# A nanobody against thioredoxin, mutation by mutation

The starting design is a nanobody whose three binding loops, CDR1 to CDR3, rest against a strand and the neighboring helices of an Actinomycetes thioredoxin. All structures and outcomes here are computed predictions, and none comes from an assay.

Target: MSTIDVTEDTFEATVSEGTVFVDAWASWCGPCRQFAPVYEKVSEAHPDVTFAKLDTEANQGLAAALEIQAIPTLMAFRDGILVFRNAGALPEAAFADLVDQVKALDMDEVRRQIEQQQAGE

Starting design: QLQLQESGPGLVKPSETLSLTCTVSGGSISSVLYAWGWIRQPPGKGLEWIGHIIGGDVAFYEPSLENRVTISVDTSKNQFSLKLSSVTAADTAVYYCARHSFALNSEHRGQGTLVTVSS

Modelled complex:
């Protein structure tokens, strides 16, 4: 089992450090069920990455706070910074590539760009 | 410095395919930090999102256009393109290519190019 469940109580701590993916799903969602084995399989190739699952039915307040309007919704965090978000499932090859690219992000450069944008009005 | 430049024919006949290319300089299309997309503004109307591609790989489209639109990437030229098939006069608009940054919550647009659908 390479994936973990997150809830309203654990979400912030889970995404705050390292490389973290979040799959927002619900049991009634056909595309979510089709994506789940892809998510699990890719997670097995990356033990250094946290692959979290957010049950939107069980965590409706958090889902609303995250403005999740369609499922599945996939998010990626590096060191607490949201670096990727999209509604819709991904094919296995695309998701594997996404994980590799997120891991390869130069977060010093990302943070520098954020600081420059905030400083320039 | 990031620059986005639209190119393609400014006149397209009805029922044919509108084809535009966006050439990107000062940045890489293959980065997952960004969505690369197309928006348009029909005469006298507001901006309409057409679609985007993420990571140079996966495309997402406005549902009402999904059956007619394709966005693709040529990473060797650092370009992405729009094809919109079966055009009508309603597809006449200024077309912009754009980059959206998730981390910066910001958007850069090209200068835009007018495409007229006319006999």
């Amino acid at each position: 089992m390479s994936t973990i469940d997150v809830t309203e109580d654990t979400f912030e701590a889970t995404v705050s450090e390292g490389t973290v993916f979040v799959d927002a799903w619900a049991s009634w969602c056909g595309p979510c069920r089709q994506f789940a084995p892809v998510y699990e399989k890719v997670s097995e190739a990356h033990p250094d990455v946290t692959f979290a699952k957010l049950d939107t039915e069980a965590n409706q307040g958090l889902a609303a706070a995250l403005e999740i309007q369609a499922i599945p919704t996939l998010m990626a965090f590096r060191d607490g910074i949201l670096v990727f978000r999209n509604a819709g499932a991904l094919p296995e090859a695309a998701f594997a590539d996404l994980v590799d690219q997120v891991k390869a992000l130069d977060m010093d450069e990302v943070r520098r760009q954020i600081e420059q944008q905030q400083a320039g009005e | 410095q990031l620059q986005l430049q639209e190119s393609g024919p400014g006149l397209v006949k009805p029922s044919e395919t509108l084809s535009l290319t966006c050439t990107v300089s000062g940045g890489s299309i293959s980065s997952v930090l960004y969505a690369w997309g197309w928006i348009r503004q029909p005469p006298g109307k507001g901006l309409e999102w057409i679609g985007h591609i993420i990571g140079g790989d996966v495309a997402f489209y406005e549902p009402s256009l999904e059956n007619r639109v394709t966005i693709s990437v040529d990473t060797s030229k650092n370009q992405f393109s729009l094809k919109l098939s079966s055009v009508t006069a309603a597809d006449t608009a200024v077309y912009y290519c754009a980059r959206h940054s998730f981390a910066l919550n910001s958007e850069h647009r090209g200068q835009g190019t007018l495409v007229t659908v006319s006999s």

Numbering runs sequentially along each chain, not by an antibody scheme. In CDR1, Val32 and Leu33 meet a largely nonpolar target surface, and Tyr34 hydrogen-bonds to target Gln113. In CDR2, Ile54, Val58 and Phe60 cover target Phe84, Asn86 and Leu90. CDR3 reaches both the strand and the target's last helix.

## CDR2 along the strand

What does F60H do in CDR2? The variant ranks lower. Binder Phe60 lies against target Asn86 and Leu90, whereas histidine leaves the complex without a reliable pose. A smaller, more polar ring probably suits the leucine less well.

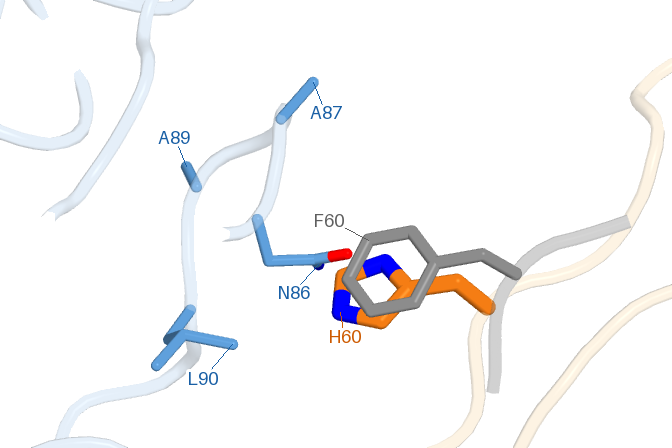
F60H beside target Asn86, Ala87, Ala89 and Leu90, with the old side chain gray, the new one orange and target residues blue. Throughout, dashed lines are the polar contacts of just the one model drawn; the discussion ignores those that don't recur across predictions.

How does I54T fare in the same loop? It gives a poorer predicted binder. Binder Ile54 touches Phe84 and Asn86 on the target strand. Threonine may bring an unwelcome hydroxyl to the aromatic ring, though the variant's placement is too uncertain to tell.

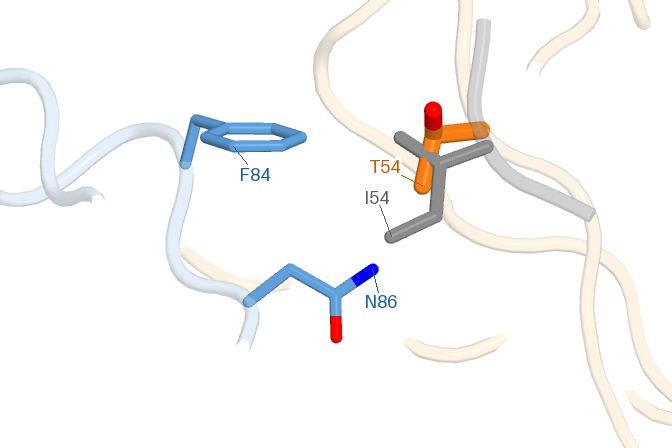
I54T with target Phe84 and Asn86.

## CDR3 and CDR1 at the last helix

What happens with L104N in CDR3? It ranks lower. Binder Leu104 leans on target Ile114 and Gln117, a nonpolar contact that an amide would presumably replace poorly. No dependable arrangement emerges for the variant.

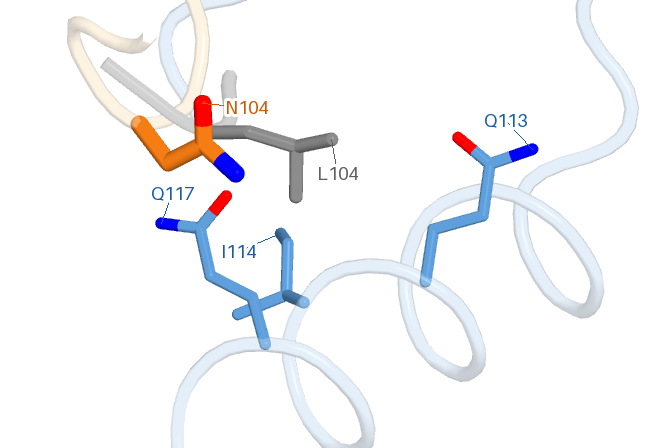
L104N, laid onto the earlier design's pose, with target Gln113, Ile114 and Gln117.

And L33V in CDR1? This is a poorer predicted binder. Binder Leu33 nestles among target Val83, Leu105 and Val110. Valine may be too short to span them, but the variant cannot be placed with confidence.

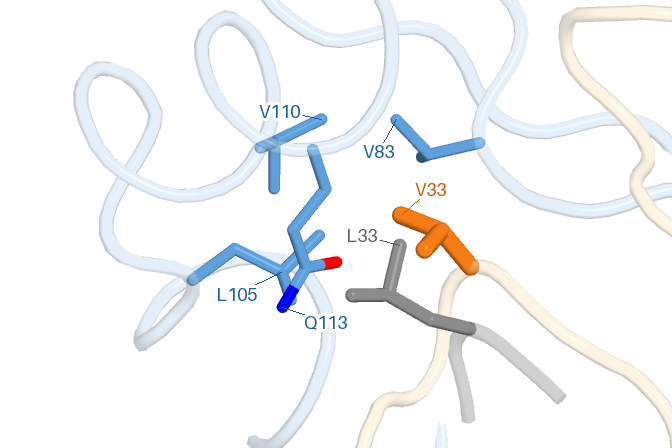
L33V with target Val83, Leu105, Val110 and Gln113.

What about L33Y? It also ranks lower, and its pose is unresolved. Tyrosine may be too bulky or polar for the same hydrophobic patch. The starting design remains the reference, the best so far and the one each variant is built on.

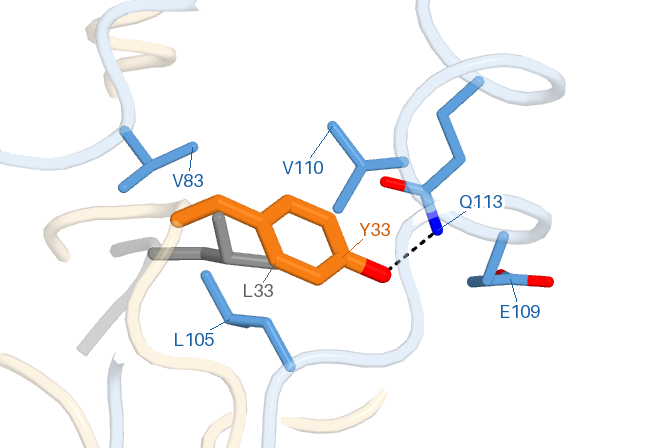
L33Y with target Val83, Leu105, Glu109, Val110 and Gln113.

## The strand and its flanks

Where does I54V leave the design? It ranks higher and becomes the reference. Binder Val54 keeps target Phe84 but lets go of Asn86. Elsewhere, binder Asp57 gains a hydrogen bond to target Gln101, binder Phe102 trades target Phe84 for Leu82, and binder Leu104 leaves target Gln117. Valine and threonine have similar shapes, so their opposite outcomes suggest that this position prefers a nonpolar group.

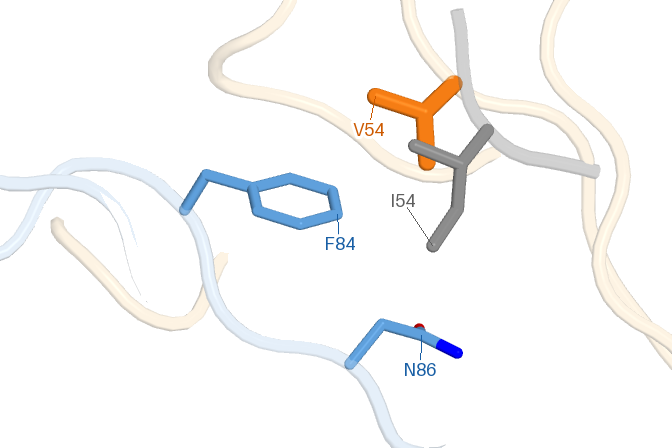
I54V with target Phe84 and Asn86.

What do V58A and F60I do together in CDR2? The variant ranks far lower. Both original side chains touch target Leu90, and binder Phe60 also meets target Phe84 and Asn86. Shrinking both plausibly uncovers this surface, but there is no trustworthy pose, and neither mutation can be blamed alone.

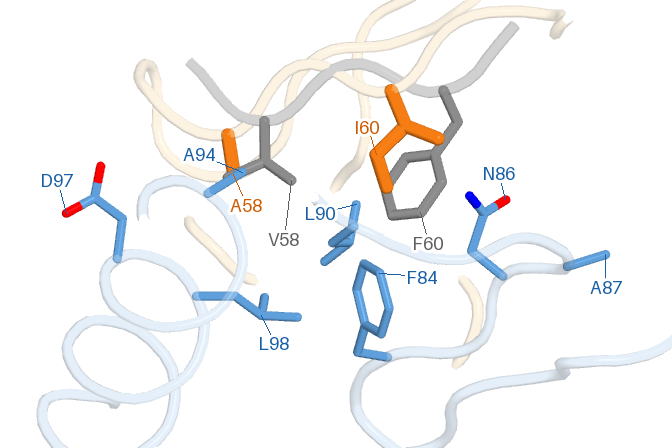
V58A and F60I with target residues including Phe84, Asn86 and Leu90.

How does L33I compare in CDR1? It is a poorer predicted binder. Binder Ile33 keeps target Val110 and adds Val83, while other contacts come and go across CDR1 and CDR3. These shifts do not explain the drop, but leucine now looks preferable even to its own isomer.

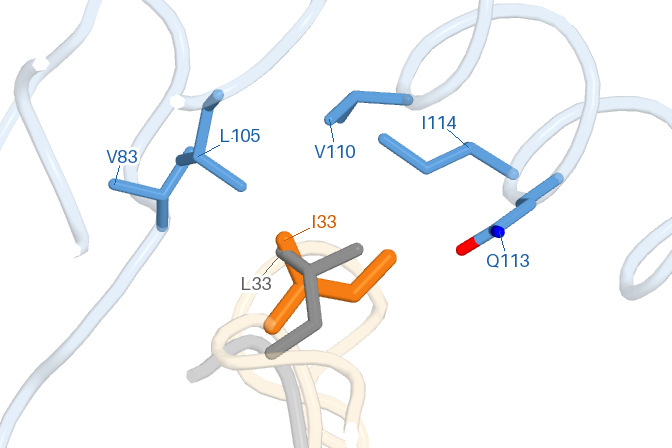
L33I with target Val83, Leu105, Val110, Gln113 and Ile114.

What follows from the CDR2 charge reversal D57R? The ranking is about the same, so aspartate stays. Binder Asp57 sits near the likewise negative target Asp97 and hydrogen-bonds to Gln101. Arginine forms a salt bridge with Asp97 but only rests against Gln101, so gain and loss may cancel.

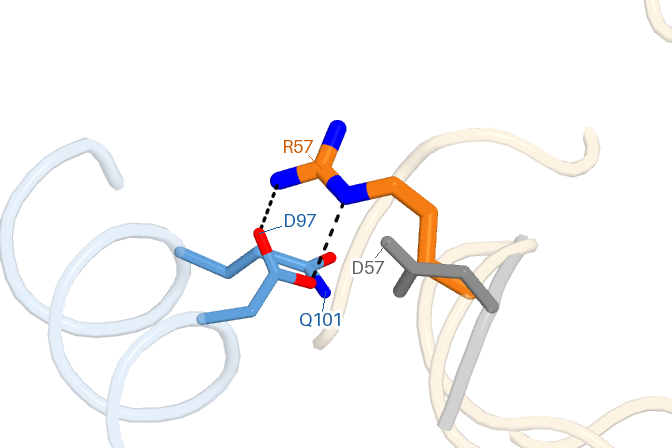
D57R with target Asp97 and Gln101.

What does F60E bring? The variant ranks lower. Glutamate hydrogen-bonds to the backbone of target Ala87 but gives up the ring's contacts with Phe84, Asn86 and Leu90. Binder Val58 and Ala59 pick up strand contacts, while binder Asp57 loses its hydrogen bond. The new interactions apparently cannot replace the ring's broad packing.

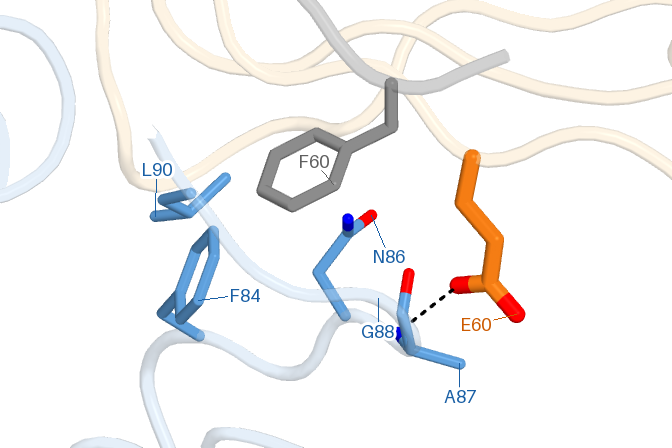
F60E with target Phe84, Asn86, Ala87, Gly88 and Leu90.

## The CDR1 rim and the CDR2 face

How does the design respond to S30H in CDR1? Its rank hardly moves, and the mutation is not kept. Serine and histidine both merely graze target Gln101, which probably gives this position little influence.

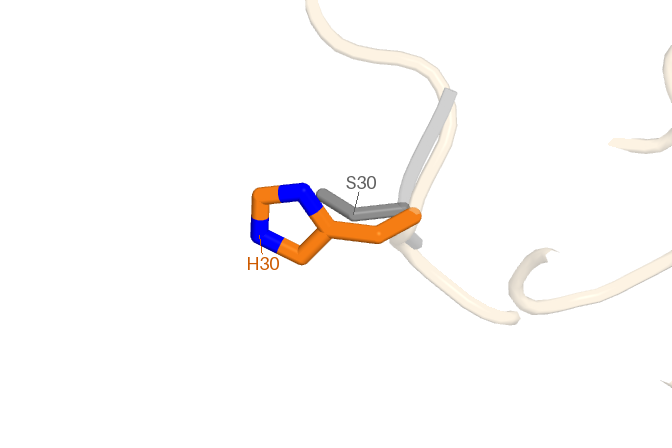
S30H, with no target residue close enough to be drawn.

What if S30R comes with F60S? The pair makes a poorer predicted binder. Binder Arg30 only skims target Asp97 and Gln101. Binder Ser60, like glutamate before it, exchanges the ring's packing for a hydrogen bond to the target Ala87 backbone. That exchange is the likelier cause, though it is not isolated here.

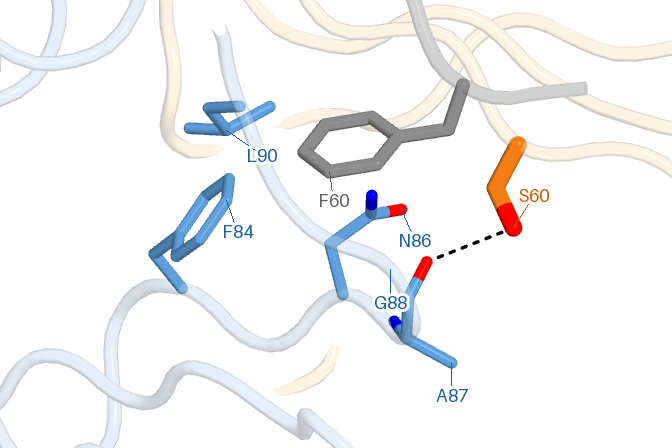
F60S with target Phe84, Asn86, Ala87, Gly88 and Leu90.

And D57S with F60L? This variant ranks lower. It removes the binder's acid near target Asp97 and Gln101 along with the ring over Leu90, and no clear pose results. Hydrophobicity alone may not suffice at position 60, although D57S could contribute.

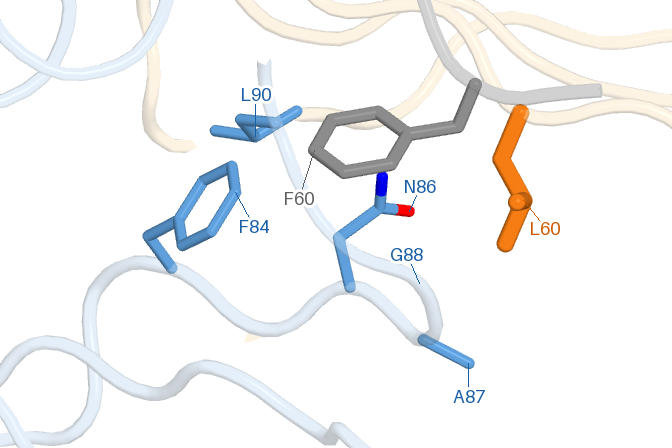
F60L with target Phe84, Asn86, Ala87, Gly88 and Leu90.

## From the strand backbone to the adjoining helix

What is the effect of A35Q at the end of CDR1? It yields a better predicted binder and joins I54V in the reference. Binder Ala35 has no lasting target contact, whereas the longer glutamine hydrogen-bonds to the backbone of target Arg85, a plausible source of the gain. CDR2 also adjusts: Val54 regains target Asn86, Phe60 trades target Phe84 for Gly88, and Asp57 loses both its like-charge neighbor and its hydrogen bond.

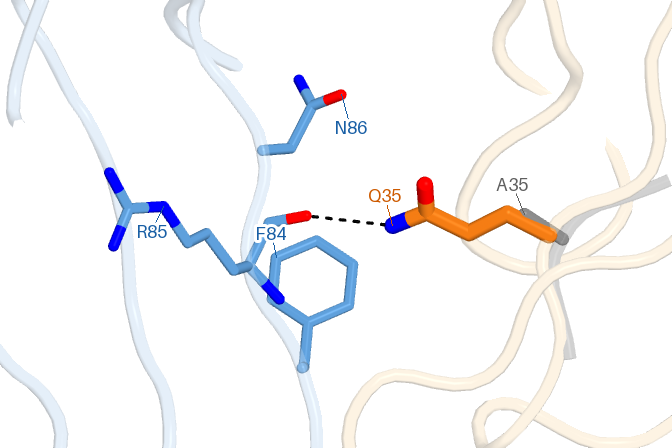
A35Q with target Phe84, Arg85 and Asn86.

How do V54N and V58W fare as a pair? They rank lower. Binder Trp58 keeps target Leu90 and adds Ala94, but binder Asn54 holds only target Phe84, and binder Phe60 loses target Gly88. A penalty for polarity at position 54 would agree with I54T, though the two mutations cannot be separated.

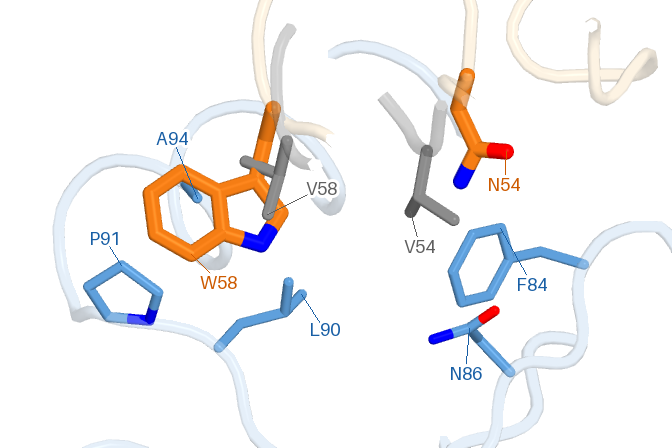
V54N and V58W with target Phe84, Asn86, Leu90, Pro91 and Ala94.

What does S31N change in CDR1? The result is a poorer predicted binder. A faint contact with target Gln101 becomes an equally faint one with Leu105. Meanwhile the CDR2 adjustments seen with A35Q reverse, returning binder Asp57 to the vicinity of target Asp97, so the cost may be indirect.

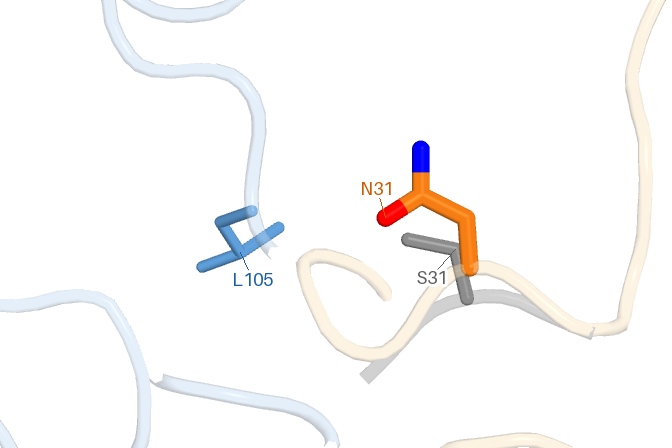
S31N with target Leu105.

Where do Q35S and G55L take the design? It ranks higher, and both mutations enter the reference. In CDR2, Gly55 scarcely reaches target Asp97 and Gln101, whereas Leu55 settles against Leu90, Ala94 and Leu98. Binder Leu33 also gains target Leu105. In return, Ser35 loses the bond to target Arg85, and binder Val54 and Ala103 give up strand contacts, including a backbone hydrogen bond. Covering the hydrophobic patch plausibly outweighs these losses, but neither mutation is tested alone.

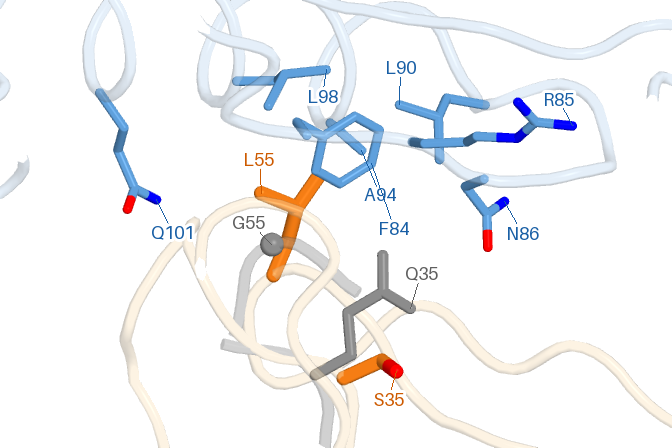
Q35S and G55L with target residues including Arg85, Leu90, Ala94 and Leu98.

What comes of V58Y nearby? It ranks about level, so valine stays. The binder's side chain shifts from target Leu90 to Pro91 and Ala94, and binder Leu55 loses Leu90 too. The ring seems to relocate packing without improving it.

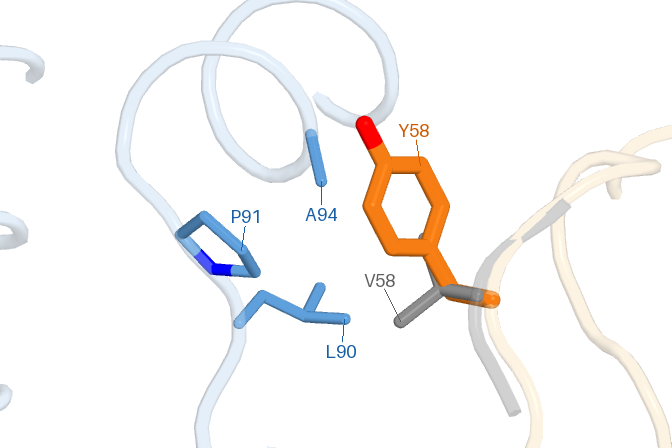
V58Y with target Leu90, Pro91 and Ala94.

## The outskirts of CDR1 and CDR3

What do I29D and S106L do? The rank is essentially unchanged, and neither is kept. Binder position 29 makes no consistent target contact with either side chain, and position 106 only brushes target Gln117 before and after. Both probably lie too far out to matter much.

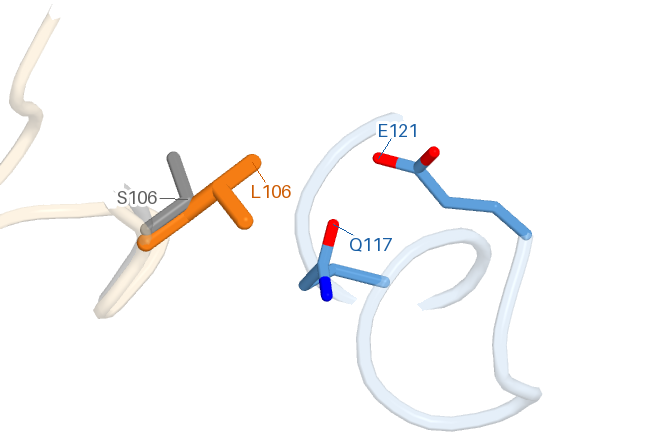
S106L with target Gln117 and Glu121.

## The whole interface

The best design carries A35S, I54V and G55L relative to the start. It ranks far higher than the starting design, and its interface is predicted with confidence.

Final design: QLQLQESGPGLVKPSETLSLTCTVSGGSISSVLYSWGWIRQPPGKGLEWIGHIVLGDVAFYEPSLENRVTISVDTSKNQFSLKLSSVTAADTAVYYCARHSFALNSEHRGQGTLVTVSS

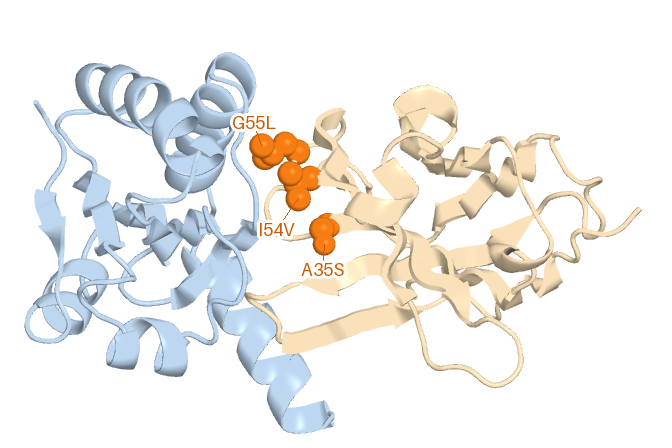
The final complex, with the target pale blue, the binder pale orange and the side chains changed by A35S, I54V and G55L as orange spheres.

The predictions favor a nonpolar CDR2 face: compact Val54 against target Phe84, Leu55 across Leu90, Ala94 and Leu98, and Val58 and aromatic Phe60 around Leu90. In CDR1 they favor leucine at position 33, beside target Val83 and Leu105, and in CDR3 hydrophobic Leu104 against target Ile114. Binder Val32 and Phe102 add packing, while binder Tyr34 and His52 hydrogen-bond to target Gln113 and Asn86, respectively.

They disfavor replacing binder Phe60, even in exchange for a hydrogen bond, as well as reshaping Leu33 or putting polar side chains at positions 54 and 104. A salt bridge from position 57, a ring at 58 or a larger side chain on the rim brings no predicted gain. Above all, this target appears to reward well-fitted nonpolar cover for its strand and the loop and helix that follow.